# Shaping a minibinder against the toxin CcdB

Target, CcdB from Pantoea: MQFDVFSHKNSNPYPLLIEVQSDIIDLPGRRVMVPLVHHESFSEKVSNDLCPEIRINNETYRAVIYAIGTVPERFLTEVVGDVSHHGNEIKDALYRMIWGF

Starting binder, 63 residues: MDLEEVVYELHGKAGAPPTMAASSLESAKAFYEYLKEKGYDKIPEFKEKMKELEELIKEAEAQ

Backbone model:
Amino acid sequence: MQFDVFSHKNSNPYPLLIEVQSDIIDLPGRRVMVPLVHHESFSEKVSNDLCPEIRINNETYRAVIYAIGTVPERFLTEVVGDVSHHGNEIKDALYRMIWGF
Amino acid sequence: MDLEEVVYELHGKAGAPPTMAASSLESAKAFYEYLKEKGYDKIPEFKEKMKELEELIKEAEAQ
Repeated sequence: MQFDVFSHKNSNPYPLLIEVQSDIIDLPGRRVMVPLVHHESFSEKVSNDLCPEIRINNETYRAVIYAIGTVPERFLTEVVGDVSHHGNEIKDALYRMIWGF
Repeated sequence: MDLEEVVYELHGKAGAPPTMAASSLESAKAFYEYLKEKGYDKIPEFKEKMKELEELIKEAEAQ
């Protein structure tokens, strides 16, 4: 579901992925995802506006909005969280990425 | 492992976002050539998976 957080077959340096596609979109075999990187591992060369902070289970991640893309559904292993409470921040970052606002 | 899975693993090993992993034969070939140009085929941690990728590309092309 939208804003579910997944683990996947490859954990370094992107241990988690956020599903950002709308729940009404049927995209066979793939899901539109935004990768998460641990805050401590995050490079500061990219604008903070494109990499919102996401908190999951006492850990802080950065949502790498500009790395948005599809992932084969079969490589997603399990749902480990839900970040819908960050939904507006993620939507604003996506709008900024695409439209420049 | 199939071609897409090996590409996904190598993408992660190289530190690249999983959302940018190659999903077609043509893009997998381009990724292989990029890794080879960067010298990944000479790095011990990558050698086996690079060889596996090359073999899967050759198999796909032979069809």

The site on CcdB combines strand residues (Leu17, Met33, Pro35, Gly69 to Pro72), loop residues (His8, Asn10 to Tyr14, Ala67, Ile68) and the helical Arg74 and Phe75. The binder meets it with helix 1 and the following loop. All structures and binding effects here are computed predictions, not experimental measurements. Each design makes substitutions in the running best binder, initially the starting sequence, and is compared with it.

## Helix 1 and its neighboring loop

What does Glu4→Lys + Ala16→Ser + Ser23→Gly do? Binder Glu4 forms salt bridges with target Arg30 and Arg74 and rests against Pro72 and Phe75, while Ala16 and Ser23 graze target Tyr14 and Arg30, respectively.

The design is predicted to impair binding, and no reliable complex emerges. A lysine facing arginines may be repelled, though its effect is not isolated.

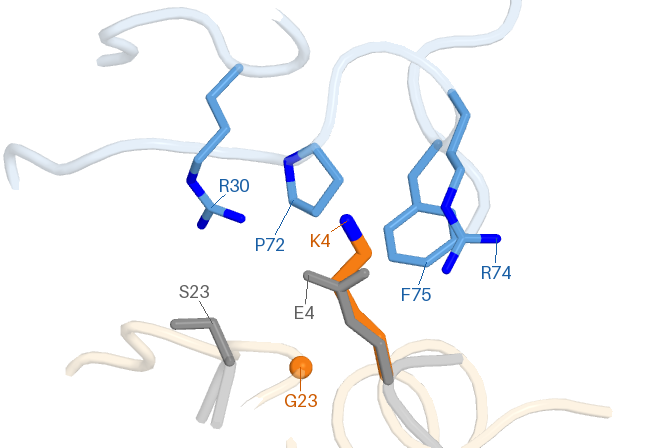
Glu4→Lys and Ser23→Gly overlaid on the earlier pose near target Arg30, Pro72, Arg74 and Phe75, with old side chains gray, new ones orange and target residues blue. Each close-up shows one of several predicted models, with close polar atoms joined by dashes; the text goes by what most predictions agree on, which may be fewer bonds.

How does Glu5→Phe + Glu9→Asp + Pro17→Met + Thr19→Asn fare? Binder Glu5 pairs with target Lys9 and touches Phe75, Glu9 brushes target Asn10, and Pro17 lies against target Tyr14 and Ala67. Binder Thr19 contacts target Met33, Pro35, Gly69 and Val71 and hydrogen-bonds to the Ala67 backbone.

These substitutions are expected to reduce affinity, leaving the binder's placement uncertain. Asparagine may be too polar for threonine's largely nonpolar surroundings.

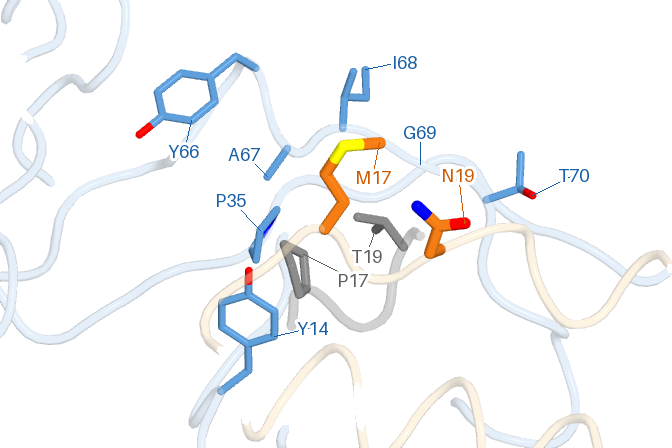
Thr19→Asn and Pro17→Met near target Tyr14, Pro35, Ala67 and Gly69.

What about Glu4→Asp + Glu9→Pro + Thr19→Val? These replace the binder's arginine partner, a light contact with target Asn10, and the hydrogen bond to target Ala67.

The combination is predicted to impair binding, with no dependable pose. Valine keeps threonine's shape without its hydroxyl, but a mid-helix proline could also be responsible.

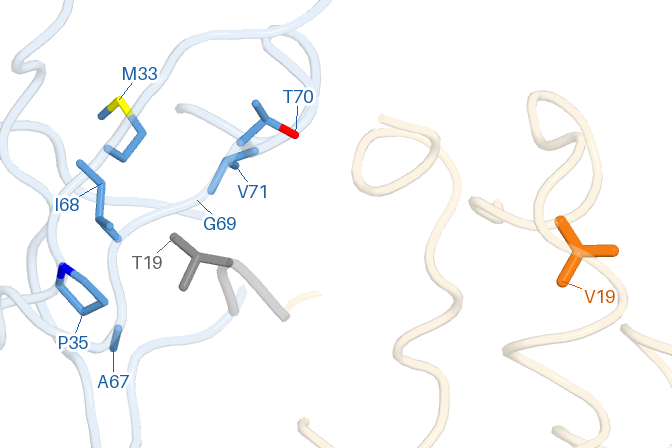
Thr19→Val overlaid on the earlier pose near target Met33, Pro35, Ala67 and Val71.

What follows from Glu5→Leu + Tyr8→Phe + Lys13→Glu? Binder Tyr8 hydrogen-bonds to target His8, makes a backbone hydrogen bond with Asn10, and nestles against Asn10, Val71 and Phe75. Binder Glu5 pairs with target Lys9, and Lys13 skims target Asn10.

The design is expected to reduce affinity and cannot be placed reliably. Losing the tyrosine hydroxyl and the glutamate charge together may cost polar contacts.

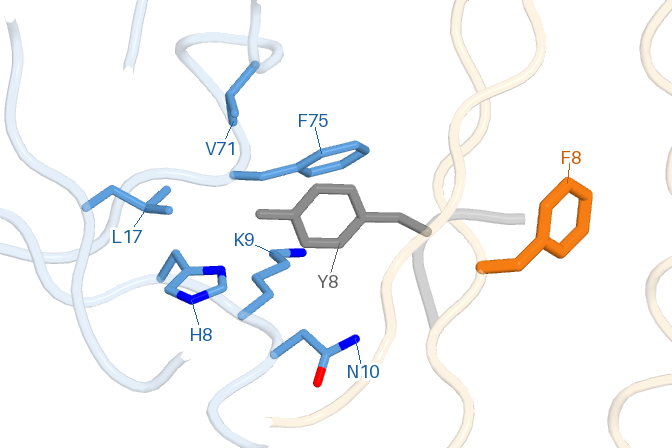
Tyr8→Phe overlaid on the earlier pose near target His8, Asn10, Val71 and Phe75.

How does Glu5→Asp + Tyr8→Trp + Glu9→Asn + Pro18→Arg compare? The helix residues face target His8 to Asn10, Val71 and Phe75, and binder Pro18 sits against target His8 and Tyr14.

This set is predicted to impair binding, and its docking is unresolved. Bulkier side chains at binder positions 8 and 18 may not fit.

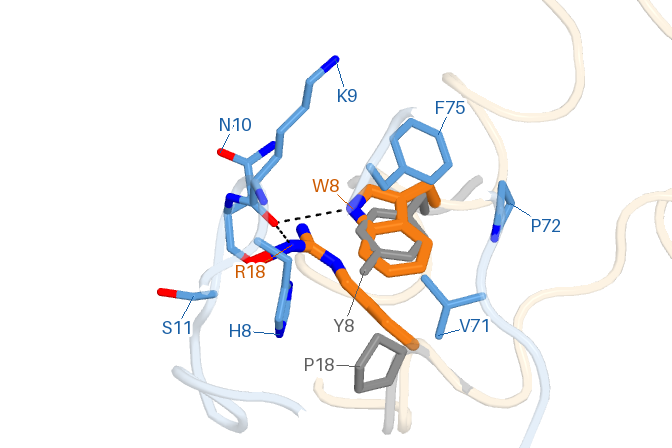
Tyr8→Trp and Pro18→Arg near target His8, Asn10, Val71 and Phe75.

## The loop between target Tyr14 and Ala67

What does Ala16→Gly do alone? The binder's alanine makes only glancing contact with target Tyr14.

It is expected to enhance affinity, and the design becomes the running best. Glycine still just reaches target Tyr14, while binder Tyr8 loses its backbone hydrogen bond to target Asn10. These contacts do not explain the gain.

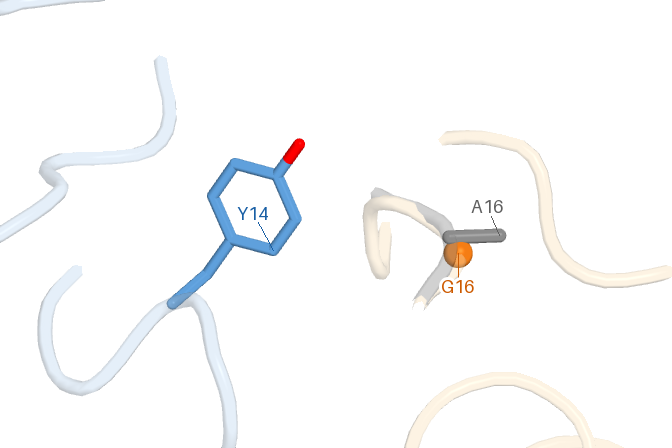
Ala16→Gly beside target Tyr14.

What happens with His11→Ala + Thr19→Gly + Ser23→Asp + Glu52→Met? Binder Thr19 now contacts target Met33, Pro35, Ile68 and Gly69, still bonding to Ala67. Binder Ser23 grazes target Arg30, and His11 and Glu52 have no lasting partner.

The design is predicted to impair binding severely, with no credible complex. Removing the threonine side chain, the main contact among these, is the likeliest cause.

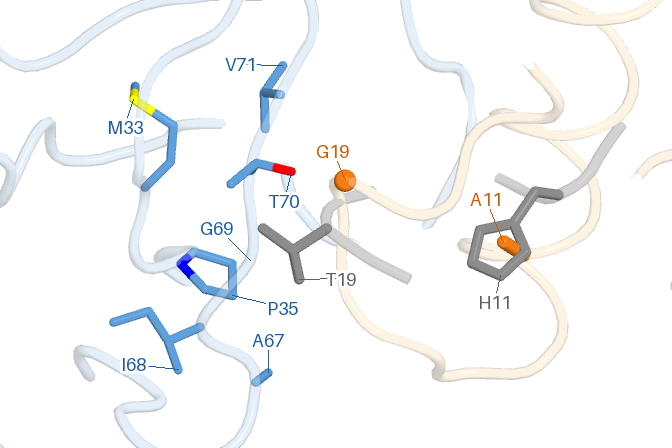
Thr19→Gly and His11→Ala, with target Met33, Pro35, Ala67 and Gly69.

What is the effect of Glu4→Leu + Glu9→Arg + Met20→Trp? Binder Glu4 pairs with target Arg30 and Arg74, Glu9 now has a backbone hydrogen bond with target Asn10, and Met20 leans on target Ala67.

These changes are expected to reduce affinity sharply, and the pose is uncertain. Added positive charge near a basic surface, or tryptophan's bulk, could be responsible.

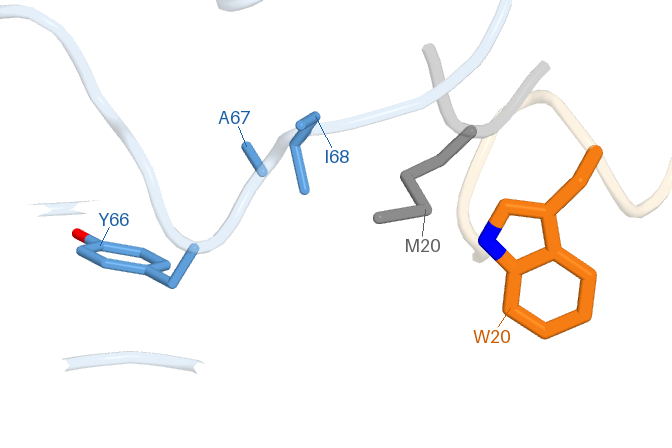
Met20→Trp overlaid on the earlier pose near target Tyr66, Ala67 and Ile68.

How does Gly16→Tyr behave? The binder's glycine lies at the fringe of target Tyr14.

Predicted binding is essentially unchanged, so glycine stays. The new ring also only brushes target Tyr14, suggesting a position with room to spare and no special need for glycine's flexibility.

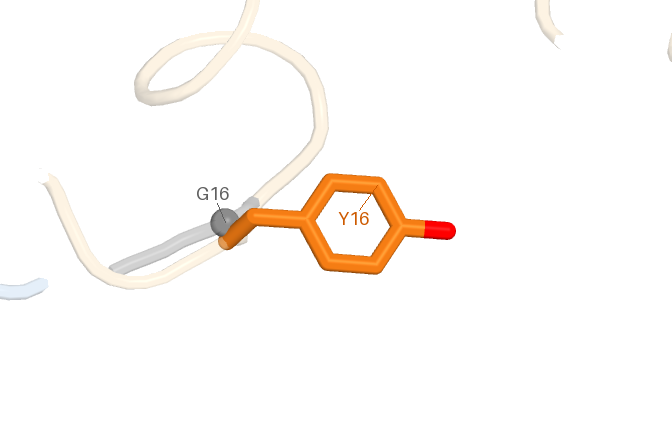
Gly16→Tyr, with no target residue near enough to draw.

What comes of Glu4→Gln + Glu5→Phe + Tyr8→Glu + Pro18→Phe? The binder's glutamates pair with target Arg30, Arg74 and Lys9. Binder Tyr8 bonds to target His8 and covers Val71 and Phe75, while Pro18 touches target His8, Tyr14 and Pro35.

The design is predicted to impair binding greatly and finds no reliable placement. It removes acidic partners and puts a charge against nonpolar residues, either of which may hurt.

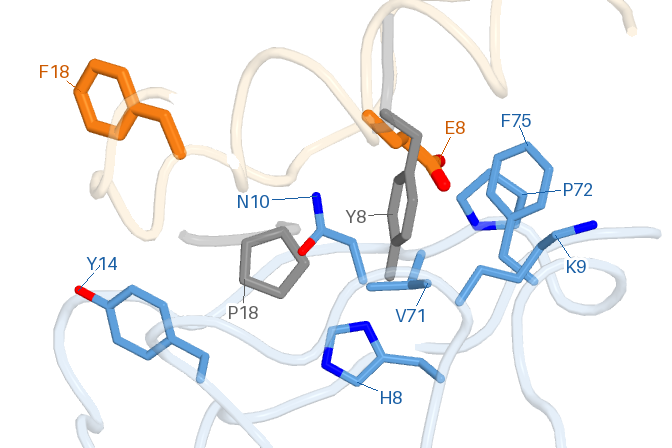
Pro18→Phe and Tyr8→Glu overlaid on the earlier pose near target His8, Tyr14, Val71 and Phe75.

And Thr19→Gly + Met20→Tyr + Ala22→Pro + Ala62→Lys? Binder Thr19 and Met20 both meet target Ala67, the threonine also reaching Met33 and Pro35; neither alanine has steady contact.

This is expected to reduce affinity substantially, with no trustworthy pose. Glycine at binder position 19 is again suspect, though proline could also distort the loop.

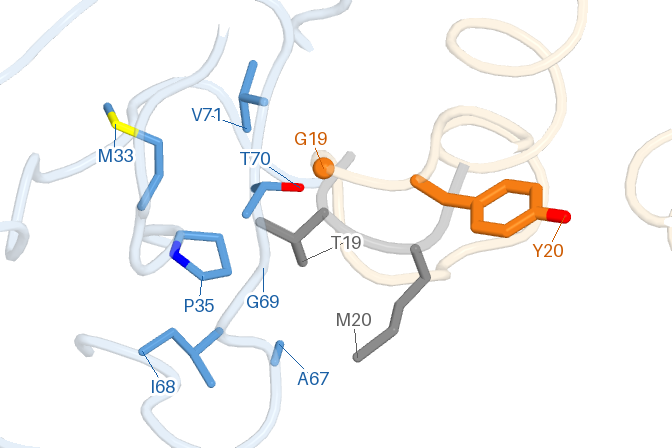
Thr19→Gly and Met20→Tyr near target Met33, Pro35, Ala67 and Gly69.

What does His11→Arg + Gly16→Leu + Ala22→Ser bring? Of these binder residues, only Gly16 reaches the target, skimming Tyr14.

The design is predicted to improve binding, and all three substitutions enter the running best. Binder Leu16 still only grazes target Tyr14, and Arg11 and Ser22 have no stable partners. Binder Glu4 regains contact with target Pro72, while Glu5 stops packing against target Lys9. The benefit may be indirect and cannot be assigned to one substitution.

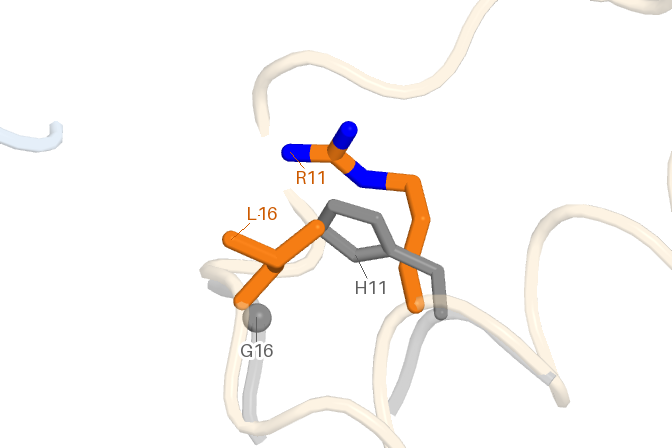
Gly16→Leu and His11→Arg, with no target residue close enough to show.

How does Tyr8→Leu + Thr19→Ile + Met20→Ile + Ala21→Glu perform? Binder Tyr8 and Thr19 combine packing with hydrogen bonds to target His8 and Ala67, respectively. Binder Met20 now brushes target Thr70, and Ala21 has no regular contact.

It is expected to reduce affinity markedly, and no convincing complex forms. Aliphatic replacements may lack both the fit and the hydroxyls of the originals.

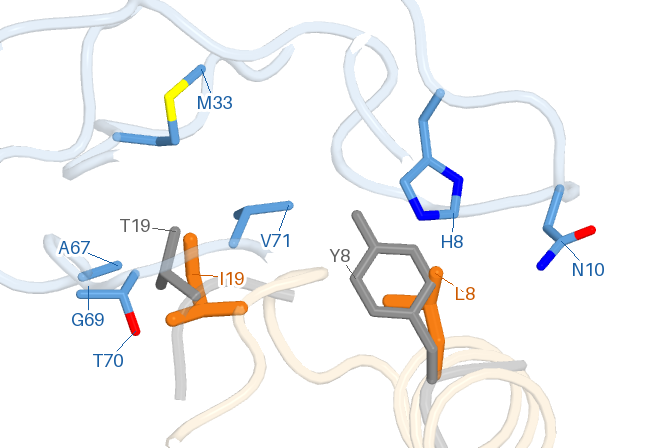
Thr19→Ile and Tyr8→Leu near target His8, Met33, Ala67 and Val71.

What does Thr19→His do by itself? The binder's threonine tucks against target Met33, Pro35, Ile68 and Gly69 and bonds to the Ala67 backbone.

The substitution is predicted to impair binding. Histidine lies against target Gly69 and Thr70, losing the hydrogen bond and the Met33 and Pro35 contacts, and binder Pro17 leaves target Tyr14. The spot probably suits a compact side chain with a well-placed hydroxyl, consistent with the other replacements there.

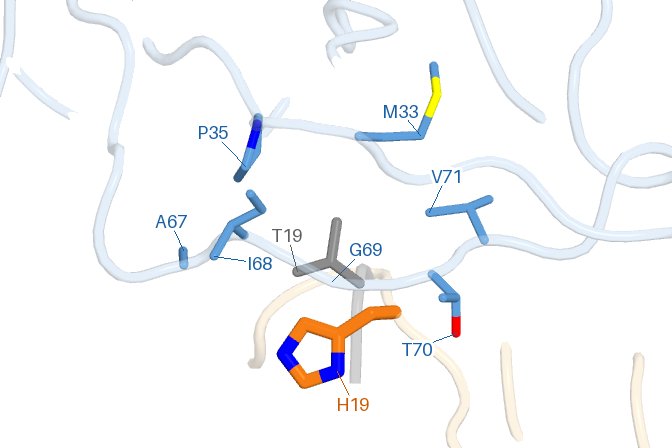
Thr19→His among target Met33, Pro35, Ala67, Gly69 and Thr70.

## The helix face and the strand edge

What results from Glu5→Val + Tyr8→Ser + Gly12→His + Pro17→Trp? Binder Glu5 meets target Lys9 and Phe75, and Tyr8 meets target His8, Asn10, Val71 and Phe75. Binder Gly12 grazes target Asn12 and Pro13, while Pro17 rests on target Tyr14 and Ala67.

The design is expected to reduce affinity steeply, with its placement unresolved. Serine probably cannot cover the surface that tyrosine does, although the other changes may contribute.

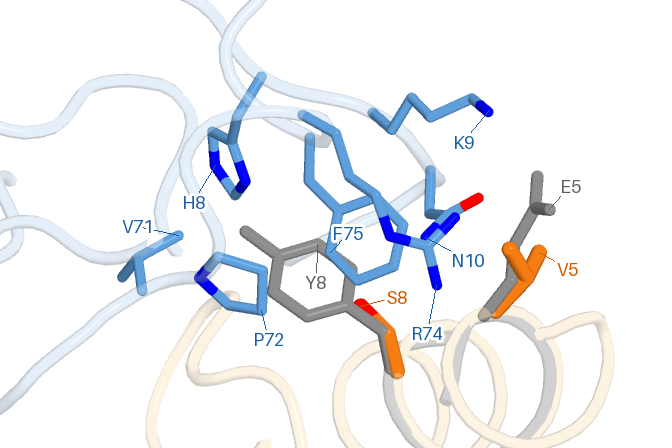
Tyr8→Ser and Glu5→Val overlaid on the earlier pose near target His8, Lys9, Val71 and Phe75.

What about Glu4→Pro + Glu9→Ile + Gly12→Ile + Met20→Gln? Binder Glu4 pairs with target Arg30 and Arg74 and touches Pro72 and Phe75. The others make faint contacts: Glu9 with target Asn10, Gly12 with target Asn12 and Pro13, and Met20 with target Thr70.

This design is predicted to improve binding greatly and becomes the running best. Binder Ile9 packs against target Phe75, and Ile12 against target His8 and Asn10, with a backbone hydrogen bond to Asn12. Binder Gln20 bonds backbone to backbone with target Thr70, while Pro4 just brushes target Pro72.

Binder Glu5 trades its salt bridge with target Lys9 for one with Arg74, also packing against that arginine and Pro72. Binder Asp2 loses target Arg74, and Tyr8 loses its bond to target His8. New nonpolar packing and backbone bonding plausibly outweigh these losses, but no substitution is tested alone.

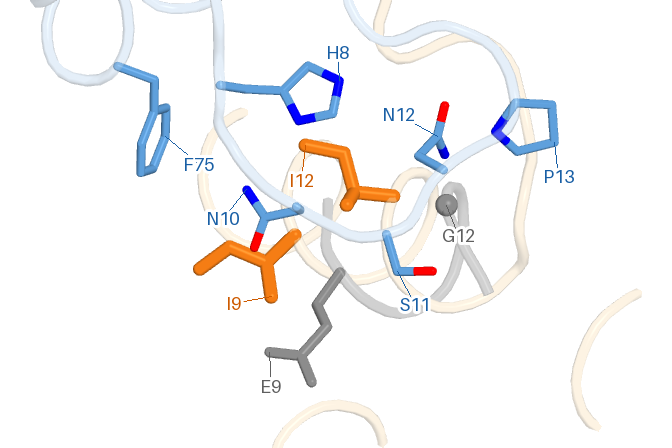
Gly12→Ile and Glu9→Ile near target His8, Asn10, Asn12 and Phe75.

How does Pro4→Ala + Ile9→Asn + Ala21→Glu fare? Binder Ile9 lies on target Phe75, Pro4 skims target Pro72, and Ala21 skims target Ile68 and Gly69.

It is expected to reduce affinity considerably, leaving no dependable pose. Asparagine is probably a poor partner for the phenyl ring, and the glutamate may crowd the strand.

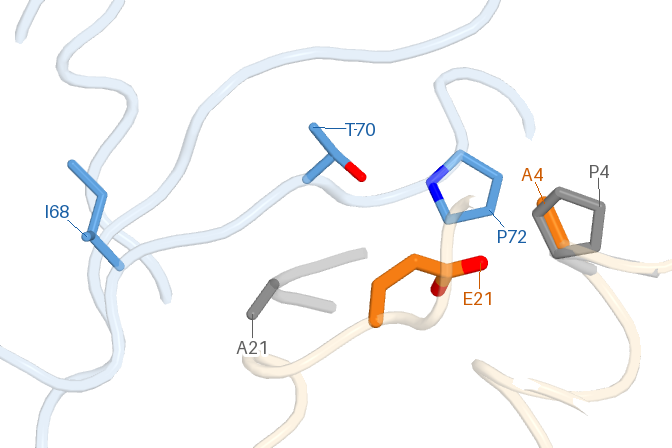
Ala21→Glu and Pro4→Ala overlaid on the earlier pose near target Ile68, Thr70 and Pro72.

What happens with Ile9→Gln + Gly15→Arg + Pro18→Trp? Binder Ile9 touches target Phe75, Gly15 grazes target Asn12 to Tyr14, and Pro18 fits against target Tyr14 and Leu17.

The combination is predicted to impair binding heavily, and the complex is poorly defined. A polar residue again replaces isoleucine, and large side chains may disrupt the loop's fit.

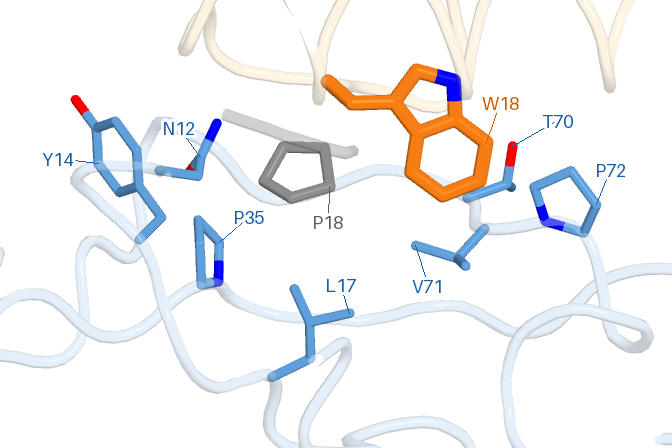
Pro18→Trp overlaid on the earlier pose near target Tyr14, Leu17, Pro35 and Val71.

What does Pro4→Ser + Tyr8→Gln + Gln20→Leu do? Binder Pro4 brushes target Pro72, Tyr8 covers target Val71, Pro72 and Phe75, and Gln20 bonds through its backbone to target Thr70.

The design is expected to reduce affinity sharply and cannot be docked with confidence. Leucine could in principle keep a backbone bond, so losing the aromatic ring seems the likelier cause.

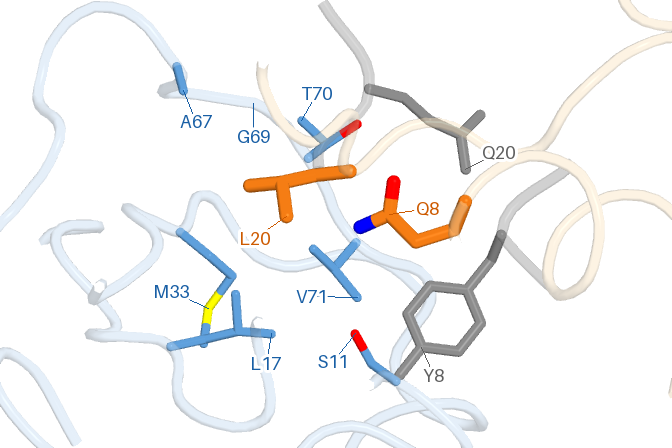
Gln20→Leu and Tyr8→Gln near target Leu17, Met33, Thr70 and Val71.

## The interface as a whole

The best design overall carries Glu4→Pro + Glu9→Ile + His11→Arg + Gly12→Ile + Ala16→Leu + Met20→Gln + Ala22→Ser. It is predicted to improve binding greatly over the start, with a confidently modelled interface.

Final binder: MDLPEVVYILRIKAGLPPTQASSSLESAKAFYEYLKEKGYDKIPEFKEKMKELEELIKEAEAQ

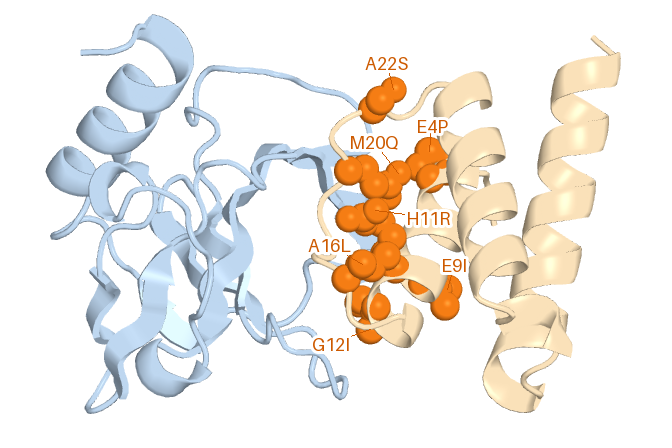
The final complex, with the target pale blue, the binder pale orange and side chains that differ from the start as orange spheres.

On helix 1, the predictions favor nonpolar cover for target Val71, Pro72 and Phe75, supplied by binder Tyr8 and Ile9, with an acidic Glu5 beside target Arg74. Binder Ile12 extends the packing to target His8 and Asn10. Salt bridges from binder position 4 appear dispensable in this arrangement.

In the loop, they favor compact prolines at binder positions 17 and 18 against target Tyr14, and a threonine at 19 that packs against target Met33 and Gly69 while bonding to the Ala67 backbone. Binder Leu16 and Gln20 add backbone hydrogen bonds with target Asn12 and Thr70, and position 16 accepts side chains of very different sizes.

The predictions argue against replacing binder Thr19 or Tyr8, putting polar residues in place of Ile9, or adding bulk at 17 and 18. Only the Thr19 warning has support from a single substitution; the rest are inferred from combinations.